The target is a DUF6894 domain-containing protein from Rhizobium radiobacter.

Target sequence: MPRYFFHVRDAEGLSVDTEGAMLSDDERACIEAVQAAREMLAEKILKNEVVDGAEFEVVRGDGVLVAKIPLKSVVRFE

Starting nanobody binder, numbered sequentially like the target: QVQLVETGGGLVQPGGSLRLSCTASGFTGNYAQLTWYRQAPGKQRELVAVILSYNDEKNYTDSVRGRFTISRDNTKNMVYLQMNSLKPEDTAVYYCNVGGDDSWGQGTQVTVSS

Computed backbone of the complex, before any changes:
């Protein structure tokens, strides 16, 4: 199972995930990242914190950037 | 299997400098990140610095920020830690690691003492 790292970029910089998680494939990693982004967005909203520019950067253990997931992208607005 | 060899440690006076090197061998393929950790006697191993392979971005623990610089040479599978303005609190065995890997080298001892 590949290892995936879930870094968080915001206005203050990059919070590096040094441990990562073992997941079955890239699709699973993206699903996990979207869920983590929703949780983080919810926490920021509850704390009245700025979300602007925040995103997850999903990197596979071989160094490939799999996805960038902006926190704003996990919320639907009509 | 990854084999890690740390070199460059030694005895140095406060305010001095050292450059640590790490060679990773037995690694077949690319890696996501390279890290330096240190462990002082009786303490848990702590993160010192990390460099990400996909964008060369670097991050440091607060106690070394501005004094230490992590770098790498992709052509030689080498990673370095330039340590300036060394303090007694920096005394530890320094280890490199390929992010998340369970393999560890012997480390290199850094001793900062007057």
């Amino acid at each position: 199972m590949p290892r995936y790292f879930f870094h968080v970029r915001d206005a203050e910089g990059l919070s590096v995930d040094t441990e990562g998680a073992m997941l079955s494939d890239d699709e699973r990693a993206c699903i996990e990242a979207v869920q983590a982004a929703r949780e983080m967005l919810a926490e920021k909203i509850l704390k009245n914190e700025v979300v602007d520019g925040a995103e997850f950067e999903v990197v596979r253990g071989d160094g490939v950037l799999v996805a960038k997931i902006p926190l704003k992208s996990v919320v639907r607005f009509e | 299997q990854v084999q890690l060899v740390e070199t460059g440690g030694g005895l140095v006076q406060p305010g001095g400098s050292l450059r640590l090197s790490c060679t990773a061998s037995g690694f077949t393929g690319n890696y996501a990140q390279l890290t330096w950790y240190r462990q002082a006697p009786g303490k848990q191993r702590e993160l010192v610095a990390v460099i990400l392979s996909y964008n060369d971005e670097k991050n440091y623990t607060d106690s070394v920020r501005g004094r230490f610089t992590i770098s790498r040479d992709n052509t030689k599978n080498m990673v370095y830690l330039q340590m300036n303005s060394l303090k007694p609190e920096d005394t530890a065995v320094y280890y490199c690691n390929v992010g998340g890997d369970d393999s560890w080298g012997q480390g290199t001892q850094v001793t900062v003492s007057s």

Every structure and binding outcome described here is a computational prediction, not a measurement.

The first variant, with asparagine in place of the binder's Tyr31 in CDR1, is expected to leave the strength of the complex about unchanged. Tyrosine only grazes target Gly61, Asp62 and Gly63. Asparagine hydrogen-bonds to Gly61 backbone to backbone, but this brings no clear advantage, and the starting design remains the parent.

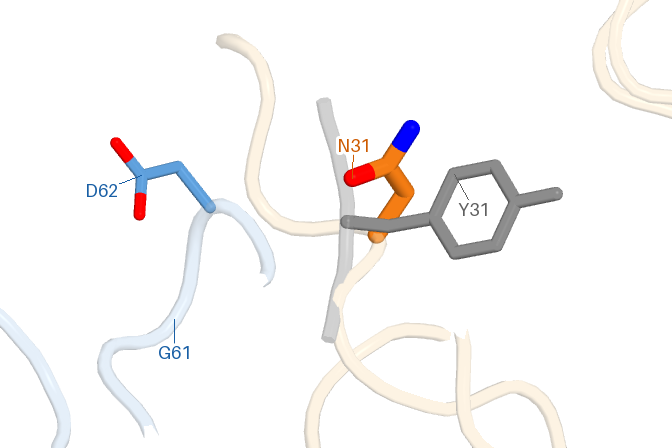
Asparagine in place of Tyr31 near target Gly61 and Asp62, with the old side chain gray, the new one orange and the target's residues blue. These views use one predicted model apiece and draw its polar contacts as dashes; the discussion ignores those that don't recur across predictions.

Asparagine in place of Tyr54, in CDR2, moves predicted binding downward. The tyrosine hydrogen-bonds to target Glu57 and rests against target Val59 and Leu65, whereas the variant has no reliable docked structure. Asparagine is probably too short and polar to do both jobs.

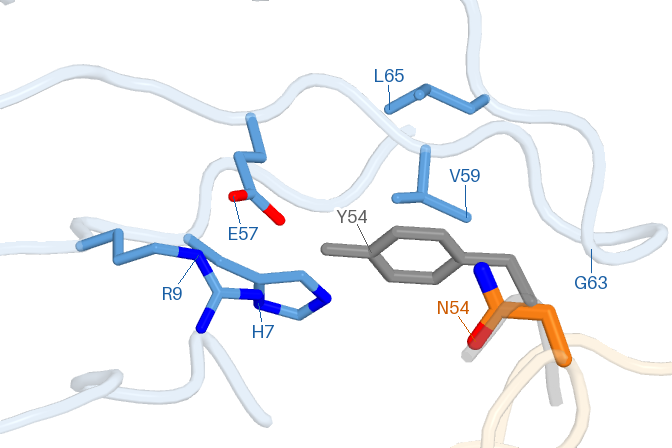
Asparagine in place of Tyr54, with target Glu57, Val59 and Leu65.

Threonine in place of Ser53, also in CDR2, appears to improve modelled binding. Serine makes no lasting contact, while threonine brushes target Gly63, and binder Gln33 gains a hydrogen bond to the backbone of target Thr18. The branched side chain may steady the loop, since so light a contact explains little. This variant becomes the parent.

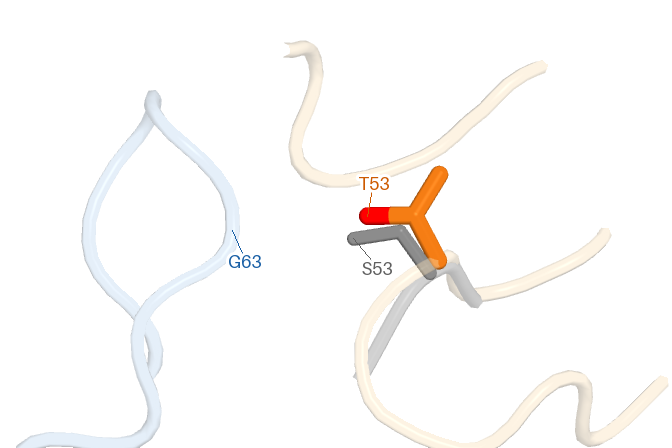
Threonine in place of Ser53 beside target Gly63.

For predicted binding, phenylalanine in place of both binder Glu57 (CDR2) and Gly99 (CDR3) is strongly detrimental. In the parent, the glutamate forms a salt bridge with target Arg9 and packs against Leu14, and the glycine skims target Arg3 and Phe5. The variant cannot be placed with confidence. Loss of the charge pair or crowding at position 99 could be responsible.

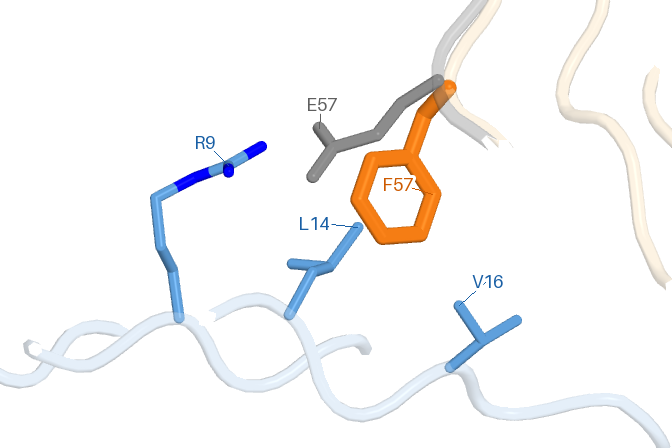
Phenylalanine in place of binder Glu57, overlaid on the parent's pose, with target Arg9, Leu14 and Val16.

Phenylalanine in place of Ala32 (CDR1), with glycine in place of Leu52 (CDR2), is expected to weaken the complex greatly. The alanine sits against target Phe5 and Gly61, sharing a backbone hydrogen bond with the latter, and the leucine covers target His7 and Val16. No dependable pose emerges. The pair may overfill one site while emptying another, though their effects cannot be separated.

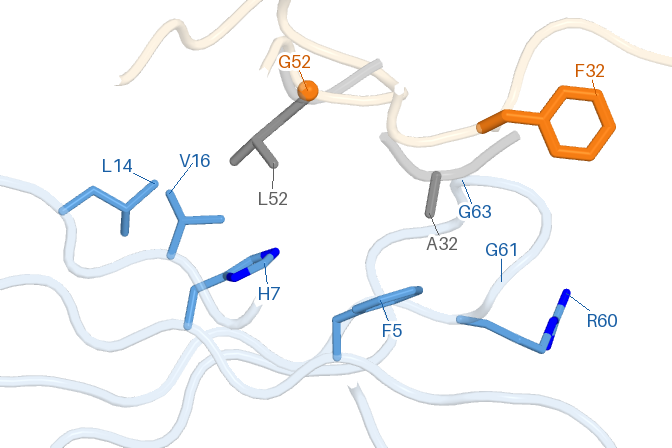
Phenylalanine in place of Ala32 and glycine in place of Leu52, overlaid on the parent's pose, with target Phe5, His7, Val16 and Gly61.

Alanine in place of Tyr31, together with asparagine in place of both Gly99 and Gly100 in CDR3, shifts predicted binding upward. Position 31 stays peripheral. Asn99 packs against target Phe5, hydrogen-bonds to the backbone of Gly61, and makes the backbone bond to Arg3 that binder Gly100 made before. Asn100 lies against target Glu19 and hydrogen-bonds to its backbone.

These additions plausibly outweigh two losses, the packing of binder Asn30 on target Asp62 and a bond from binder Gln33 to the backbone of target Asp17. No substitution can take sole credit, and all three pass into the new parent.

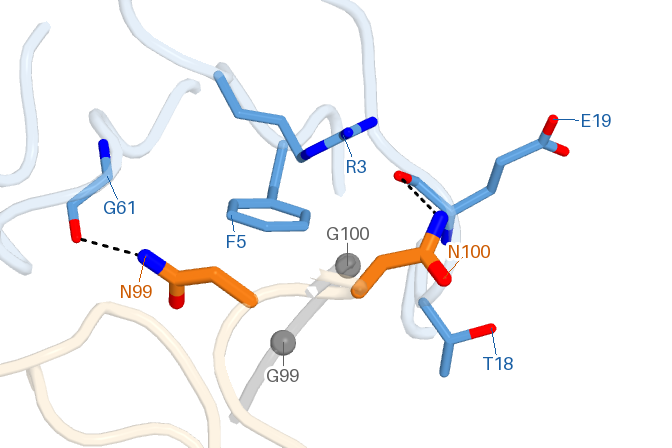
Asparagine in place of Gly99 and Gly100, with target Arg3, Phe5, Glu19 and Gly61.

Aspartate in place of Asn30 (CDR1), with glycine in place of Asn99, appears to impair modelled binding severely. Position 30 still only grazes the target, although it now brings a negative charge near target Asp62. Glycine gives up the hydrogen bonds and packing of Asn99, and neighbouring Asn100 loses its hold on target Glu19, which suggests that position 99 also positions the loop. The bond from binder Gln33 to target Asp17 returns without compensating.

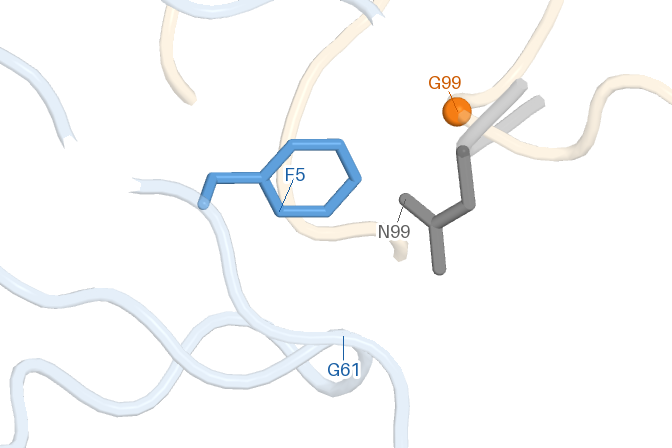
Glycine in place of Asn99, with target Phe5 and Gly61.

For predicted binding, tryptophan in place of Tyr54 is highly unfavorable. It keeps the packing on target Val59 but loses both Leu65 and the hydrogen bond to target Glu57, even as binder Asn30 and Gln33 recover their contacts with target Asp62 and Asp17. Taken with the asparagine result, this suggests that the site needs tyrosine's particular combination of ring and hydroxyl.

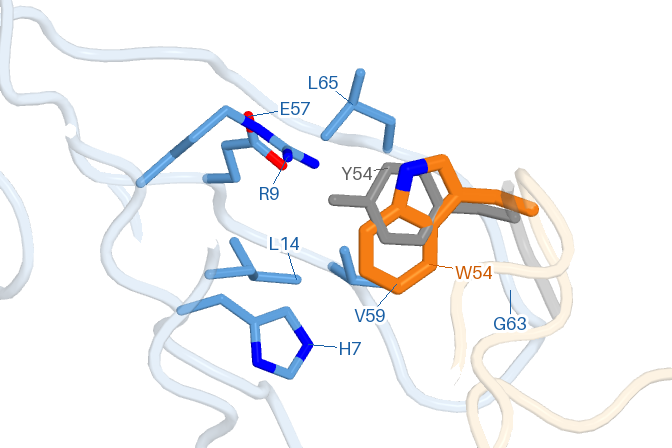
Tryptophan in place of Tyr54, with target Glu57, Val59 and Leu65.

Methionine in place of Ala32 is expected to weaken the complex substantially. The alanine's close fit against target Phe5 and Gly61 gives way to an uncertain pose. As with phenylalanine earlier, a large side chain probably cannot fit where the two backbones come near enough to hydrogen-bond.

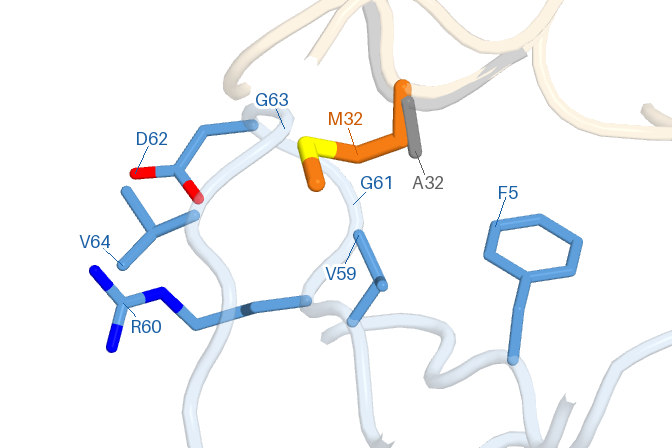
Methionine in place of Ala32, overlaid on the parent's pose, with target Phe5 and Gly61.

Histidine in place of Asn30, combined with tryptophan in place of Tyr54, sends predicted binding sharply downward. Asn30 has only glancing contact with target Gly61 and Asp62, whereas Tyr54 holds target Glu57, Val59 and Leu65. The variant finds no convincing pose. Tryptophan is damaging by itself, so the histidine's role remains unclear.

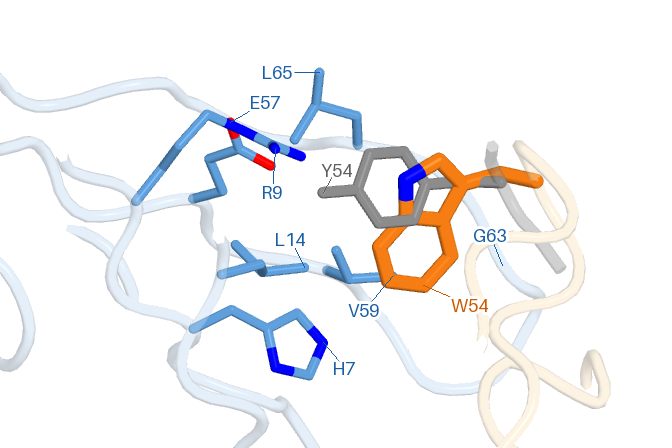
Tryptophan in place of Tyr54, overlaid on the parent's pose, with target Glu57, Val59 and Leu65.

Threonine in place of Lys58, in CDR2, appears to have essentially no effect on modelled binding. Neither side chain makes a sustained contact with the target, which presumably explains why the charge is dispensable. The parent keeps its lysine.

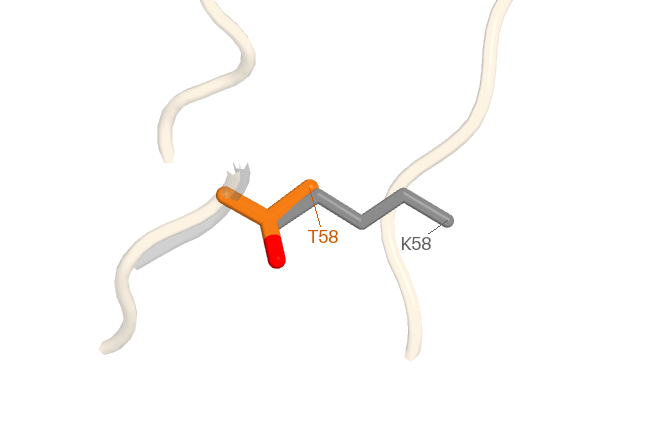
Threonine in place of Lys58, with no target residue close enough to be drawn.

For predicted binding, the combination of phenylalanine in place of Gln33 (CDR1), threonine in place of Asn55 (CDR2) and glycine in place of Asn100 is very detrimental. In the parent, Gln33 packs against target Phe5 and bonds to the Thr18 backbone, Asn100 bonds to the Glu19 backbone, and Asn55 merely brushes target Arg9. The variant's placement is unreliable, perhaps because two amides that read the same stretch of target backbone disappear together.

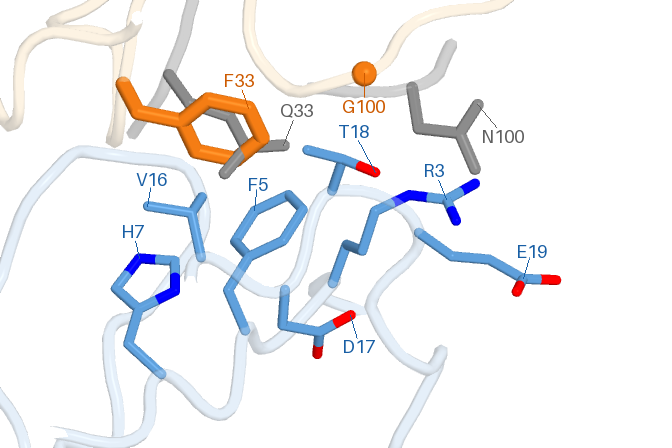
Phenylalanine in place of Gln33 and glycine in place of Asn100, with target Phe5, Thr18 and Glu19.

Threonine in place of both Asn55 and Lys58, with aspartate in place of Asn100, is expected to weaken the complex. Position 55 stays marginal and position 58 stays out of contact. Aspartate still packs against target Glu19 but loses the backbone hydrogen bond, plausibly because it lacks an amide donor, and it sets like charges side by side. Binder Glu57 also slips off target Leu14. New contacts from binder Gln33 to target Asp17 and binder Tyr54 to target His7 do not offset these losses.

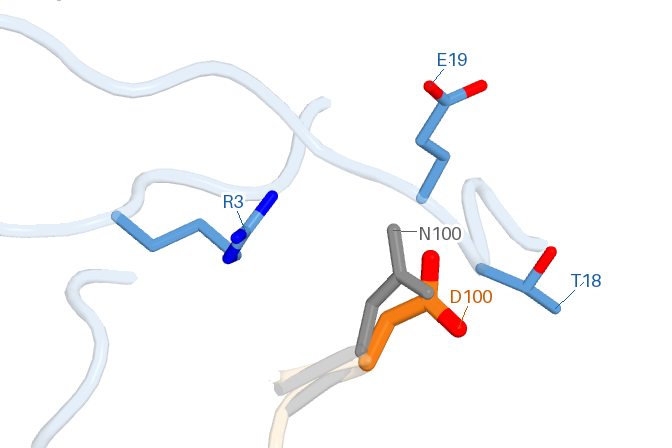
Aspartate in place of Asn100, with target Arg3, Thr18 and Glu19.

Tyrosine in place of Gln33, with glycine in place of both Asn99 and Asn100, drives predicted binding steeply downward. The three original amides hydrogen-bond to the target backbone at Thr18, Gly61 and Glu19, respectively, and without them no trustworthy pose is found. Earlier parents dock with both glycines, so the ring at position 33 may add to the damage.

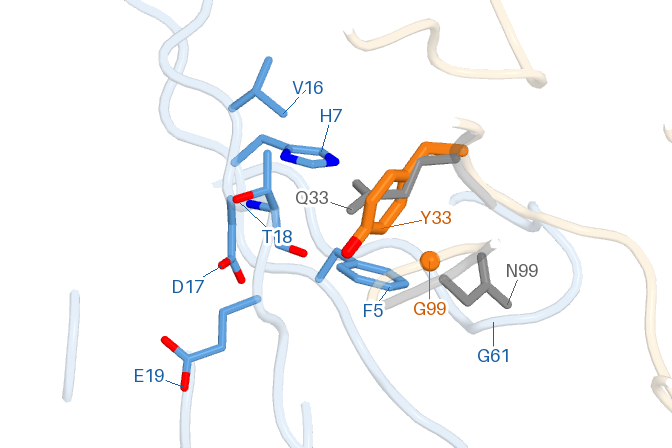
Tyrosine in place of Gln33 and glycine in place of Asn99, overlaid on the parent's pose, with target Phe5, Thr18 and Gly61.

Tyrosine in place of Asn100 appears to impair modelled binding greatly, even as a lone substitution. Asparagine packs against target Glu19 and bonds to its backbone, whereas the tyrosine variant has no well-defined position on the target. Since glycine and aspartate both permit docking in other designs, the ring's bulk is a likely cause.

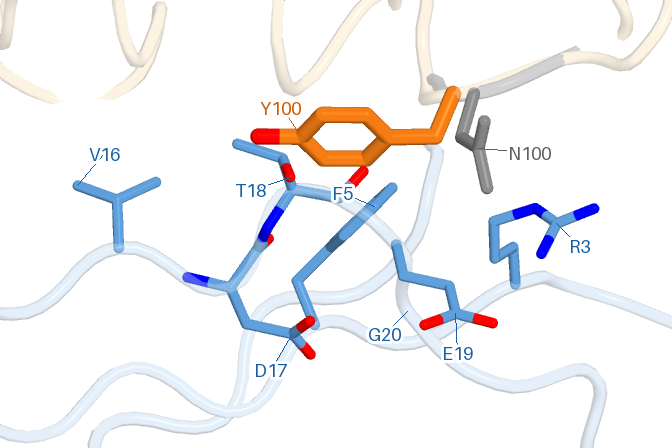
Tyrosine in place of Asn100, overlaid on the parent's pose, with target Arg3, Thr18 and Glu19.

For predicted binding, tyrosine in place of Leu34 (CDR1), together with arginine in place of Asn59 (CDR2), is beneficial. Position 34 makes no steady contact with either side chain. In the parent, Asn59 packs only against target Val16, whereas the longer arginine covers both Val16 and Leu14 and hydrogen-bonds to the Leu14 backbone. Binder Tyr54 gains target His7, while framework Leu47 leaves target Thr18. Arginine offers the more direct explanation, but an indirect effect of Tyr34 cannot be excluded. Both substitutions are kept.

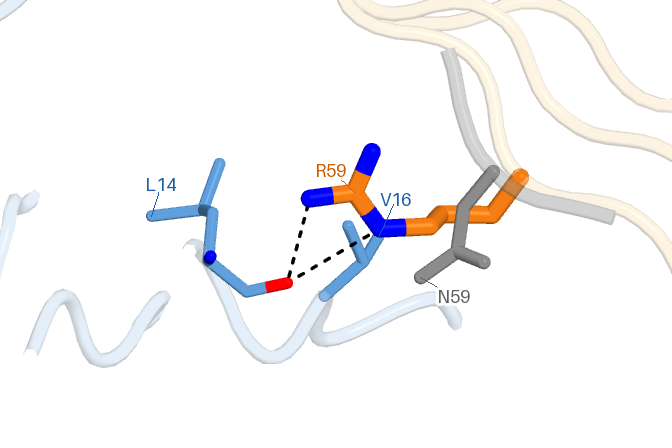
Arginine in place of Asn59, with target Leu14 and Val16.

This variant is the best overall, carrying Ala31, Tyr34, Thr53, Arg59, Asn99 and Asn100. Its interface is modelled with confidence, and its predicted binding is far better than that of the starting design.

Final sequence: QVQLVETGGGLVQPGGSLRLSCTASGFTGNAAQYTWYRQAPGKQRELVAVILTYNDEKRYTDSVRGRFTISRDNTKNMVYLQMNSLKPEDTAVYYCNVNNDDSWGQGTQVTVSS

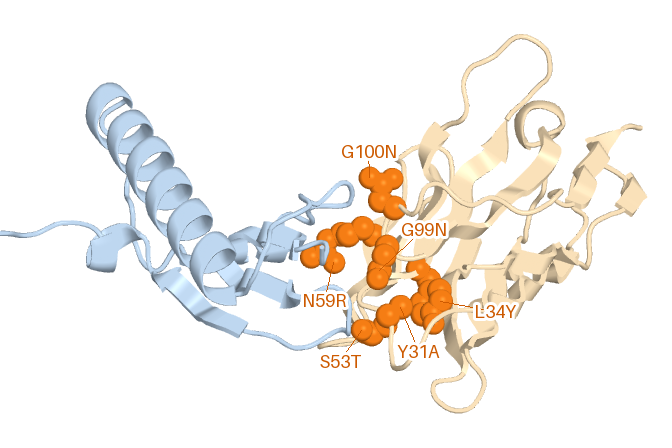
The final complex, with the target pale blue, the binder pale orange and the side chains that differ from the start as orange spheres.

The predictions favor a binder that covers the target's exposed strands while hydrogen-bonding to its backbone. Around target Phe5, they favor a small residue at binder position 32 and amides at 33, 99 and 100, which reach target Thr18, Gly61 and Glu19. In CDR2, Val50 and Leu52 supply nonpolar packing against target Thr18, His7 and Val16, with threonine preferred to serine at 53. Binder Tyr54 pairs a ring for target His7, Val59 and Leu65 with a hydroxyl for target Glu57. An acid at binder position 57 complements target Arg9, and a long hydrogen-bond donor at 59 suits target Leu14 and Val16.

Binder positions 31 and 58 tolerate the changes tried. The predictions argue against bulk at 32 or 100, and against asparagine or tryptophan at 54. On the weaker evidence of combined substitutions, they also disfavor aromatic rings at 33, 57 or 99, glycine at 52, 99 or 100, and negative charges beside target Glu19 or Asp62.